Designing a minibinder against a UBP-type domain

The starting design is a helical minibinder of 78 residues that sits, mainly by its fourth helix, against a UBP-type domain-containing protein from Actinomycetes.

Target, possibly one domain of the full protein: MRDHSDHAGQAFTLRSMNGCPHAAELPTPEPSPRWETCPDCLESGQHPVQLRLCLSCGNVGCCDSSAGRHATKHAGDTGHQVMRSFQPGESWRWCYSCQSLV

Starting design: MTKEEIYKIIKEFFENPNPSDKELKEYMKLGLEILKNKGYKVKELIKYSKKYKNATSKEEKQGTIYNVFEAIEELLNQ

This is the structural model for those sequences.
Amino acid sequence: MRDHSDHAGQAFTLRSMNGCPHAAELPTPEPSPRWETCPDCLESGQHPVQLRLCLSCGNVGCCDSSAGRHATKHAGDTGHQVMRSFQPGESWRWCYSCQSLV
Amino acid sequence: MTKEEIYKIIKEFFENPNPSDKELKEYMKLGLEILKNKGYKVKELIKYSKKYKNATSKEEKQGTIYNVFEAIEELLNQ
């Protein structure tokens, strides 16, 4: 039984599997980012507040605190539901359809 | 607060898919207090607090709490 090492670091991290079918279908390894920043923001002269990486295809879009909300628009346009933070040192993932961390 | 009590709180956060605004505030407050008691730099505590306060979306609030709990988990595993 591996419970001891799971308690030490893995058993308390239930991020990716709790009730989200979209997270279960993500490619491994994650896609390379297609852009260093949100290209739609650059084109429109907007400044992204934070960046998100689409874990289905590698698209980079700005967060919902940004004027353009381009990561959410990408999810709507493509059906790709799972992104992660693309801020330095951040790893959390979000599913737009579940409206929760995954 | 014991290591086991802290892990229980972190587990409860990740097992709650739809926390209320009140629950989010309590997790954030508790996470910052744990980091402070573990000797985390005041500059970093202020950074997390401001990021949470300025968050306008559910994903950003939960993402900030995630970052705080990740930092706590890292400290506990050293």
């Amino acid at each position: 039984m591996r419970d001891h090492s799971d308690h030490a670091g893995q058993a308390f991290t239930l991020r990716s599997m709790n009730g989200c079918p979209h997270a279960a279908e993500l490619p491994t390894p994650e896609p390379s980012p297609r852009w260093e920043t949100c290209p739609d923001c650059l084109e429109s002269g907007q400044h992204p507040v934070q960046l998100r990486l689409c874990l289905s295809c590698g698209n980079v879009g700005c967060c919902d605190s940004s004027a353009g909300r381009h990561a959410t628009k990408h999810a709507g346009d493509t059906g790709h539901q799972v992104m992660r933070s693309f801020q330095p040192g951040e790893s959390w993932r979000w599913c737009y359809s579940c409206q929760s961390l995954v | 607060m014991t290591k086991e009590e802290i892990y229980k709180i972190i587990k409860e956060f990740f097992e709650n898919p739809n926390p209320s605004d009140k629950e989010l505030k309590e997790y954030m407050k508790l996470g910052l207090e744990i980091l402070k008691n573990k000797g985390y730099k005041v500059k970093e505590l202020i950074k997390y607090s401001k990021k949470y306060k300025n968050a306008t979306s559910k994903e950003e609030k939960q993402g900030t709490i995630y970052n705080v709990f990740e930092a706590i988990e890292e400290l506990l595993n050293q």

From helix 4, the binder's Glu59 and Glu60 form salt bridges with target Arg52. Binder Lys58, Glu59, Gln62 and Tyr66 cover a hydrophobic patch of target Trp92, Trp94 and Leu101, and helix 1 adds contacts alongside. Every structure here is computed, and every outcome comes from comparing modelled interfaces rather than from measurement. Each mutant is made from the best design so far, called the parent.

What does K58L do at the start of helix 4?

Prediction: The mutant is expected to bind about as well as the parent. Leucine rests against target Trp94 as lysine did, suggesting that this contact needs no charge. Binder Ile10 also gains contact with target Ala11.

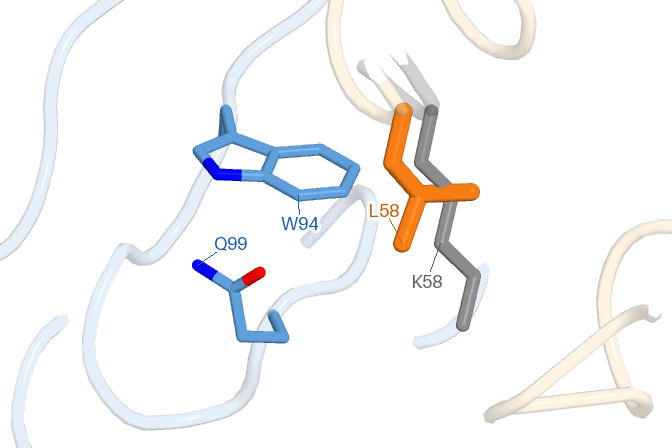
K58L near target Trp94 and Gln99, with the old side chain gray, the new one orange and target residues blue. Only one of the repeated predictions is pictured each time, with dashes for its possible hydrogen bonds; the text counts only contacts that most of the models share.

How about K11W in helix 1 with E59K in helix 4?

Prediction: A far weaker binder is expected, and it cannot be placed reliably. Binder Lys11 had no steady contact, whereas Glu59 paired with target Arg52. Lysine might repel that arginine, but the added tryptophan could also be responsible.

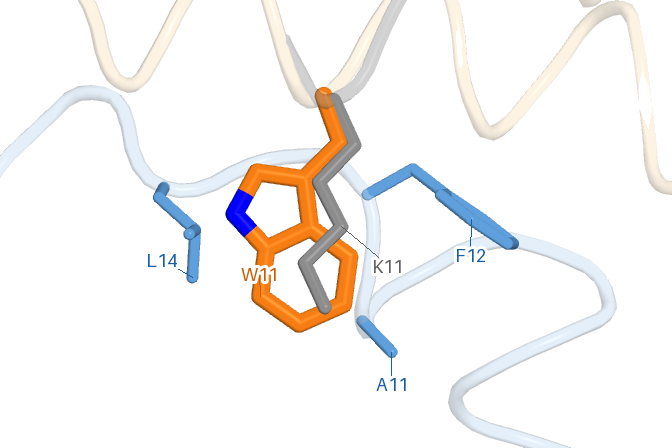
K11W laid onto the parent's pose, near target Ala11, Phe12 and Leu14.

Does E70H, further along helix 4, matter?

Prediction: Expected binding is about the same. Histidine gives up glutamate's hydrogen bond to target Ser91 and finds no steady replacement, so that bond appears dispensable.

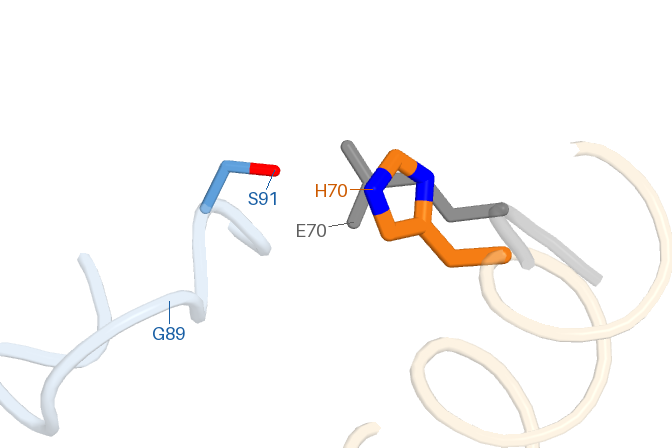
E70H beside target Gly89 and Ser91.

What follows from Q62R in helix 4?

Prediction: This is expected to be a weaker binder. Arginine keeps glutamine's contacts with target Trp94 and Leu101, but binder Lys58 loses Trp94 and binder Phe14 loses target Arg15. The longer, positive side chain may unsettle the surrounding fit.

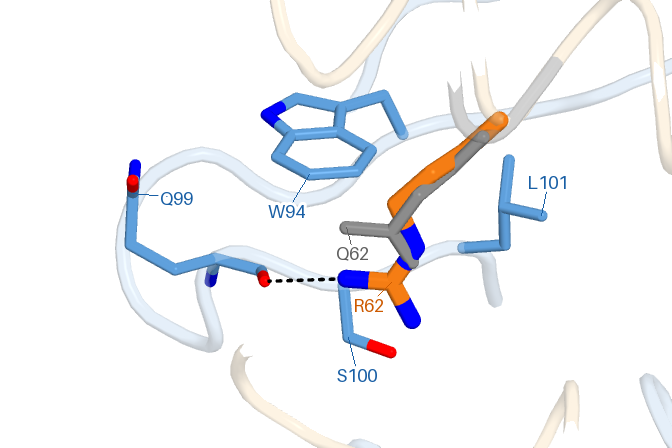
Q62R among target Trp94, Gln99, Ser100 and Leu101.

Suppose Y7F, S57Q, E60F and E70K come together?

Prediction: The mutant is expected to be a much weaker binder, with no dependable placement. Binder Tyr7 and Ser57 only grazed the target, while Glu60 paired with target Arg52 and hydrogen-bonded to Ser65. Phenylalanine can do neither, making it a plausible cause, though no change is isolated.

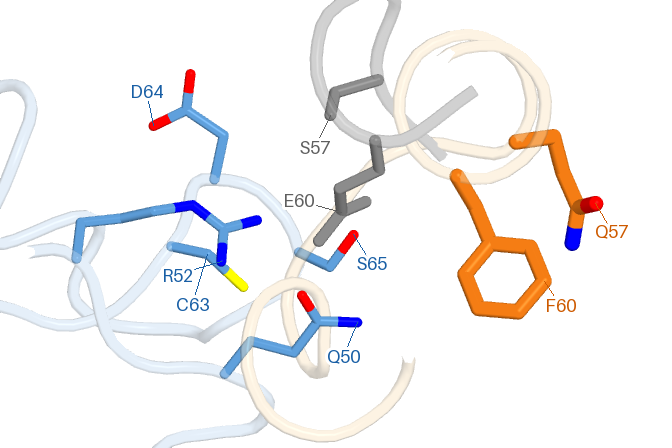
E60F and S57Q laid onto the parent's pose, near target Arg52, Asp64 and Ser65.

What about E15D, E60D, Q62E and Y66R?

Prediction: A far weaker binder is expected, and its position is uncertain. Binder Tyr66 lay against target Trp92 and Leu101 and hydrogen-bonded to Arg15 and Ser91. Arginine removes the aromatic ring and brings positive charge toward target Arg15, which could hurt, although the other changes may contribute.

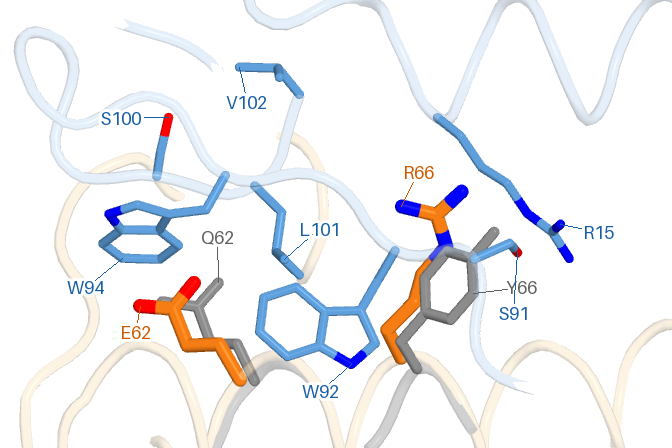
Y66R and Q62E with target Arg15, Trp92, Trp94 and Leu101.

How does S57M, in the loop before helix 4, fare with G63K in that helix?

Prediction: The pair is expected to make a much weaker binder, without a trustworthy bound arrangement. Binder Gly63 lies just within reach of target Trp92 and Leu101, where lysine may not fit. Methionine's effect, near target Asp64, cannot be separated out.

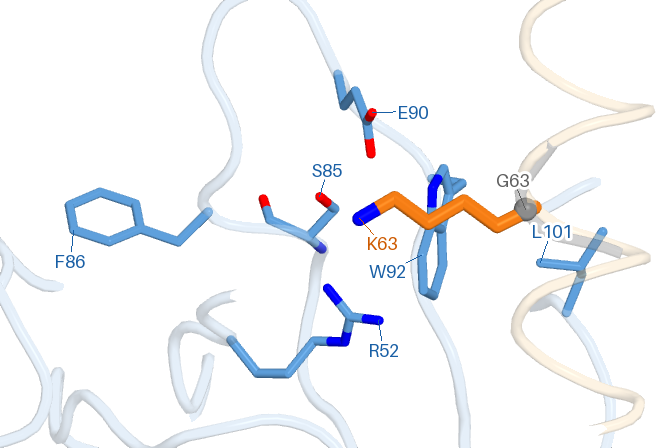
G63K laid onto the parent's pose, near target Arg52, Trp92 and Leu101.

And G63I alone?

Prediction: This too is expected to be a far weaker binder that cannot be reliably placed. Isoleucine is chemically suited to target Trp92 and Leu101, so size is the likely problem. Having no side chain, glycine probably lets the helix approach closely.

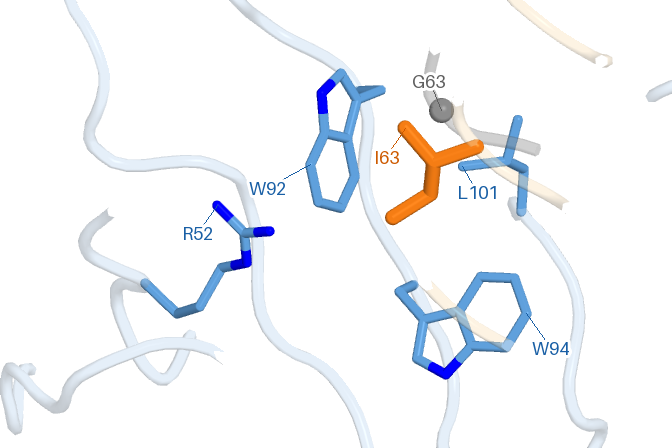
G63I among target Arg52, Trp92, Trp94 and Leu101.

What does N77H do at the end of helix 4?

Prediction: Neither a stronger nor a weaker binder is expected. Asparagine brushed target Ala8, and histidine leans on target Gln10, apparently an unimportant exchange at the rim.

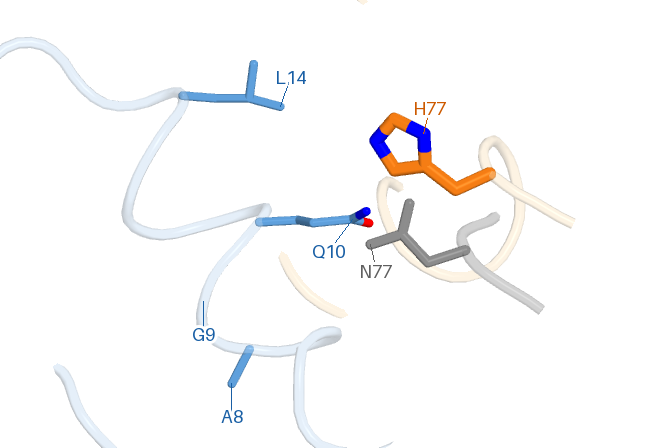
N77H near target Ala8, Gly9 and Gln10.

What happens with E15R, Q62K, Y66D and E70Q?

Prediction: Expected binding is far weaker, and no convincing complex emerges. Aspartate cannot cover target Trp92 and Leu101 as binder Tyr66 did, and Q62K adds positive charge where arginine was unfavorable. Either could contribute, but their shares are unknown.

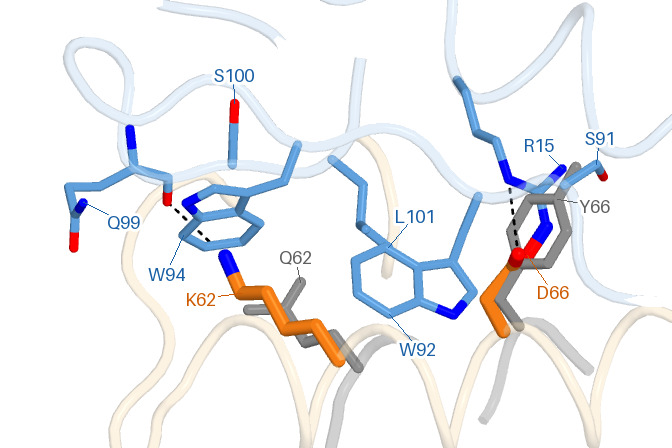
Y66D and Q62K with target Arg15, Trp92, Trp94 and Leu101.

How does helix 1 respond to Y7P?

Prediction: The mutant is expected to bind much like the parent. Tyrosine's faint contacts with target His7 and Ala8 disappear. Proline often disrupts helices, but no clear cost appears at this peripheral site.

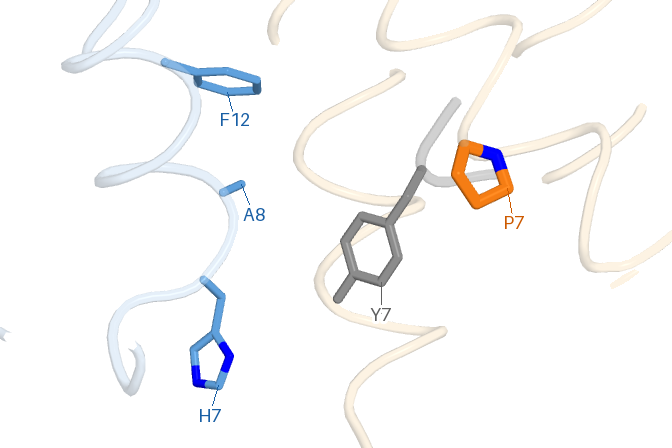
Y7P near target His7, Ala8 and Phe12.

What of Q62D with E73I, both in helix 4?

Prediction: Little difference in binding is expected. Aspartate keeps the contacts with target Trp94 and Leu101, and binder Lys58 gains a hydrogen bond to the backbone of target Gln99. Isoleucine skims target Ala8 where glutamate skimmed Gly9 and Phe12. Glutamine thus seems replaceable at binder position 62.

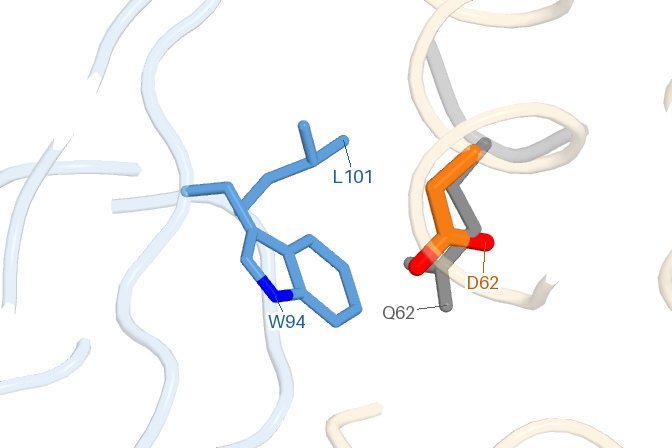
Q62D beside target Trp94 and Leu101.

What comes of N18K, in the loop after helix 1, with E60D?

Prediction: A stronger binder is expected, and it replaces the starting design as parent. Binder Lys18 hydrogen-bonds to the backbone of target Cys98, where asparagine had no steady partner. Binder Asp60 keeps glutamate's contacts with target Arg52, Cys63 and Ser65 and adds a bond to the Ser65 backbone, while binder Glu59 now touches target Asp64. The shorter acid may fit more snugly, though either change could supply the gain. E60D also now looks an unlikely cause of the earlier loss with Y66R.

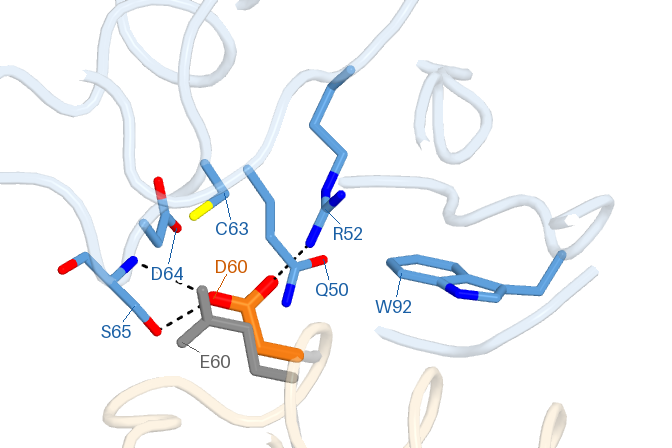
E60D among target Arg52, Cys63, Asp64 and Ser65.

How do G63Y and E73Q affect this parent?

Prediction: They are expected to give a much weaker binder with no reliable placement. In this parent, binder Glu73 touches target Phe12 and forms a salt bridge with Arg15, which neutral glutamine cannot keep. Tyrosine probably also crowds target Trp92, consistent with the other replacements of binder Gly63.

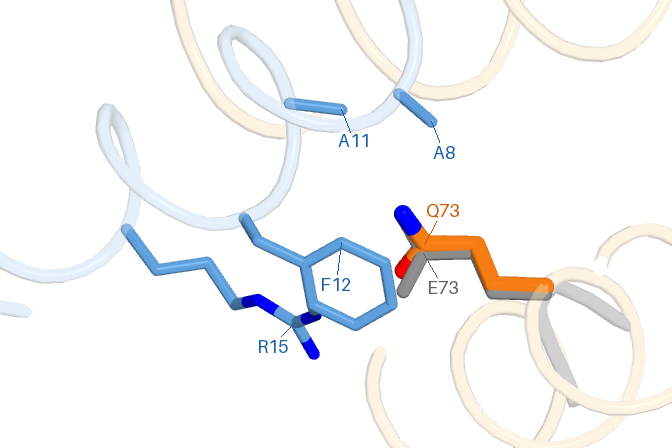
E73Q laid onto the parent's pose, near target Phe12 and Arg15.

What does E59P do in the first turn of helix 4?

Prediction: The mutant is expected to be a stronger binder and becomes the parent. Binder Glu59, no longer showing its salt bridge to target Arg52, sat against the like charge of target Asp64. Proline keeps the contacts with target Trp92 and Trp94 while presumably relieving that repulsion. Its ring suits both aromatic neighbors and the beginning of a helix, and unlike lysine it brings no positive charge toward Arg52.

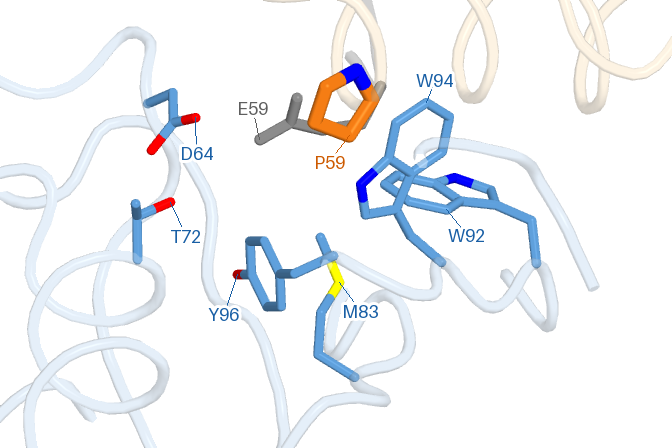
E59P among target Asp64, Met83, Trp92 and Trp94.

Do the charge reversals K8E and K50E, in helices 1 and 3, make a difference?

Prediction: Binding is expected to stay about level. Neither position has a steady target contact before or after, which probably explains the tolerance.

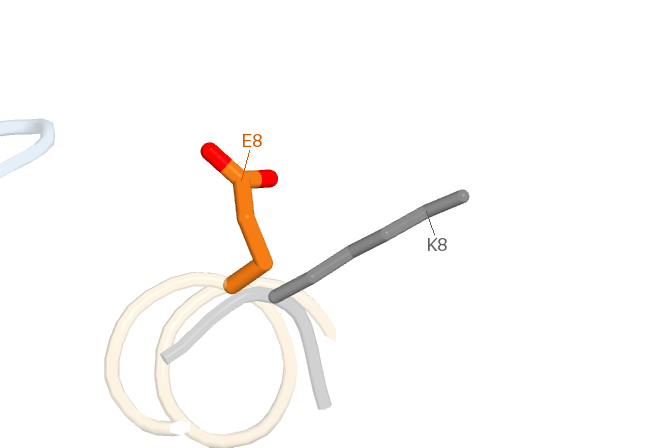
K8E, with no target residue close enough to draw.

What if helix 4 takes K58V, Q62E, Y66H and E73A?

Prediction: The result is expected to be a weaker binder. Binder Val58 and Glu62 keep their predecessors' contacts, but His66 trades target Arg15 and Leu101 for Leu14 while retaining Trp92. Binder Ala73 loses the salt bridge to Arg15. The pose shifts, and binder Pro59 leaves target Trp92. Poorer coverage of the hydrophobic patch may matter, though no single change can be blamed.

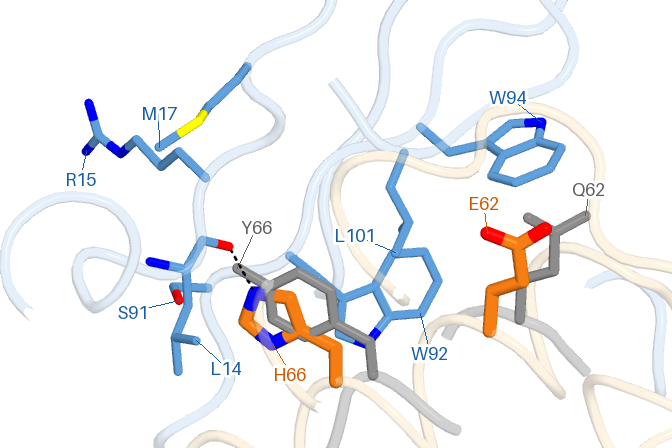
Y66H and Q62E with target Leu14, Arg15, Trp92, Trp94 and Leu101.

How does the loop change P17R fare with D60Q?

Prediction: A far weaker binder is expected. Binder Arg17 reaches the target's Asn18 and Cys98, but Gln60 loses the salt bridge to target Arg52 and the hydrogen bonds to Ser65. Binder Thr56 and Ser57 also release target Asp64, with Thr56 turning to Ser65. Losing the acid is the likelier cause, although it is not tested alone.

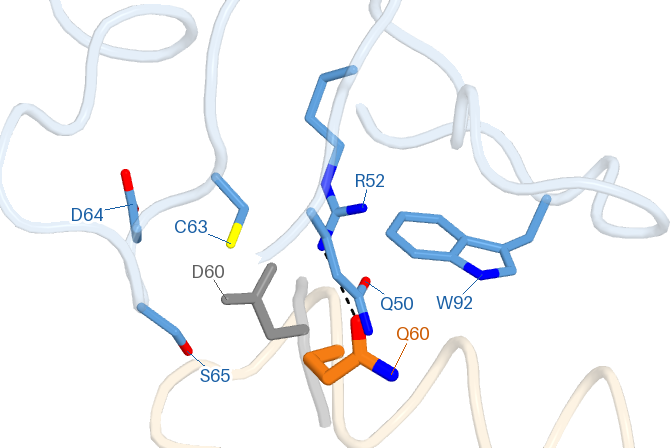
D60Q among target Gln50, Arg52, Ser65 and Trp92.

What results from E12D, G39K, K51E and Y52F?

Prediction: This mutant is expected to be a stronger binder, and all its changes are kept. In helix 3, binder position 51 exchanges a salt bridge with target Glu90 for a hydrogen bond to target Gln50. The other positions have no steady target contact before or after, so the contacts do not clearly explain the gain.

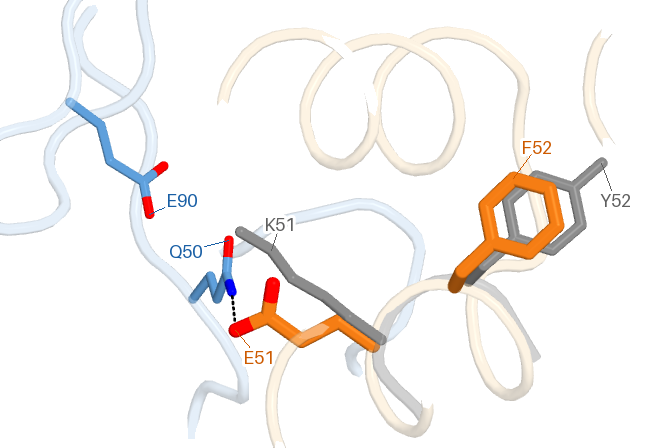
K51E and Y52F with target Gln50 and Glu90.

That mutant is the best design overall, carrying E12D, N18K, G39K, K51E, Y52F, E59P and E60D. It is expected to be a far stronger binder than the starting design, and its interface is modelled with confidence.

Final design: MTKEEIYKIIKDFFENPKPSDKELKEYMKLGLEILKNKKYKVKELIKYSKEFKNATSKPDKQGTIYNVFEAIEELLNQ

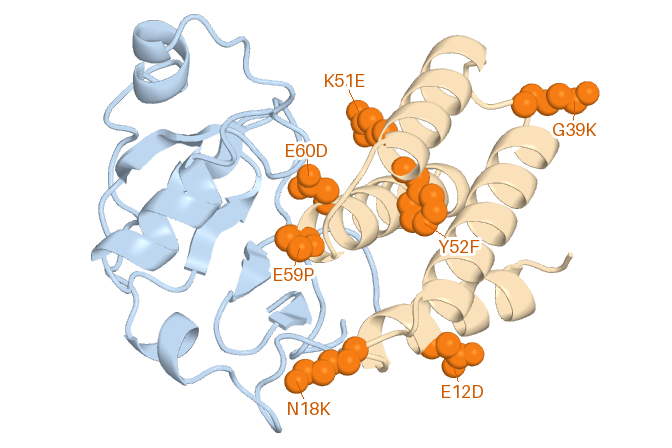
The final complex, with the target pale blue, the binder pale orange and side chains that differ from the start as orange spheres.

What, then, does this target want? The predictions favor an interface carried by helix 4 and the loop before it. Binder position 60 calls for an acid, aspartate in the best design, to engage target Arg52 and Ser65. Proline at 59 suits target Met83, Trp92 and Trp94, glycine at 63 appears to leave room for close approach, and tyrosine at 66 covers target Trp92 and Leu101. Glutamine or aspartate serves at 62, and lysine or leucine at 58. Binder Lys18 and Glu51 accompany gains, but neither is tested alone.

The predictions argue against bulk at binder position 63 and arginine at 62. Less certainly, because these changes come in groups, they also argue against lysine at 59, losing the acid at 60 and replacing the tyrosine at 66.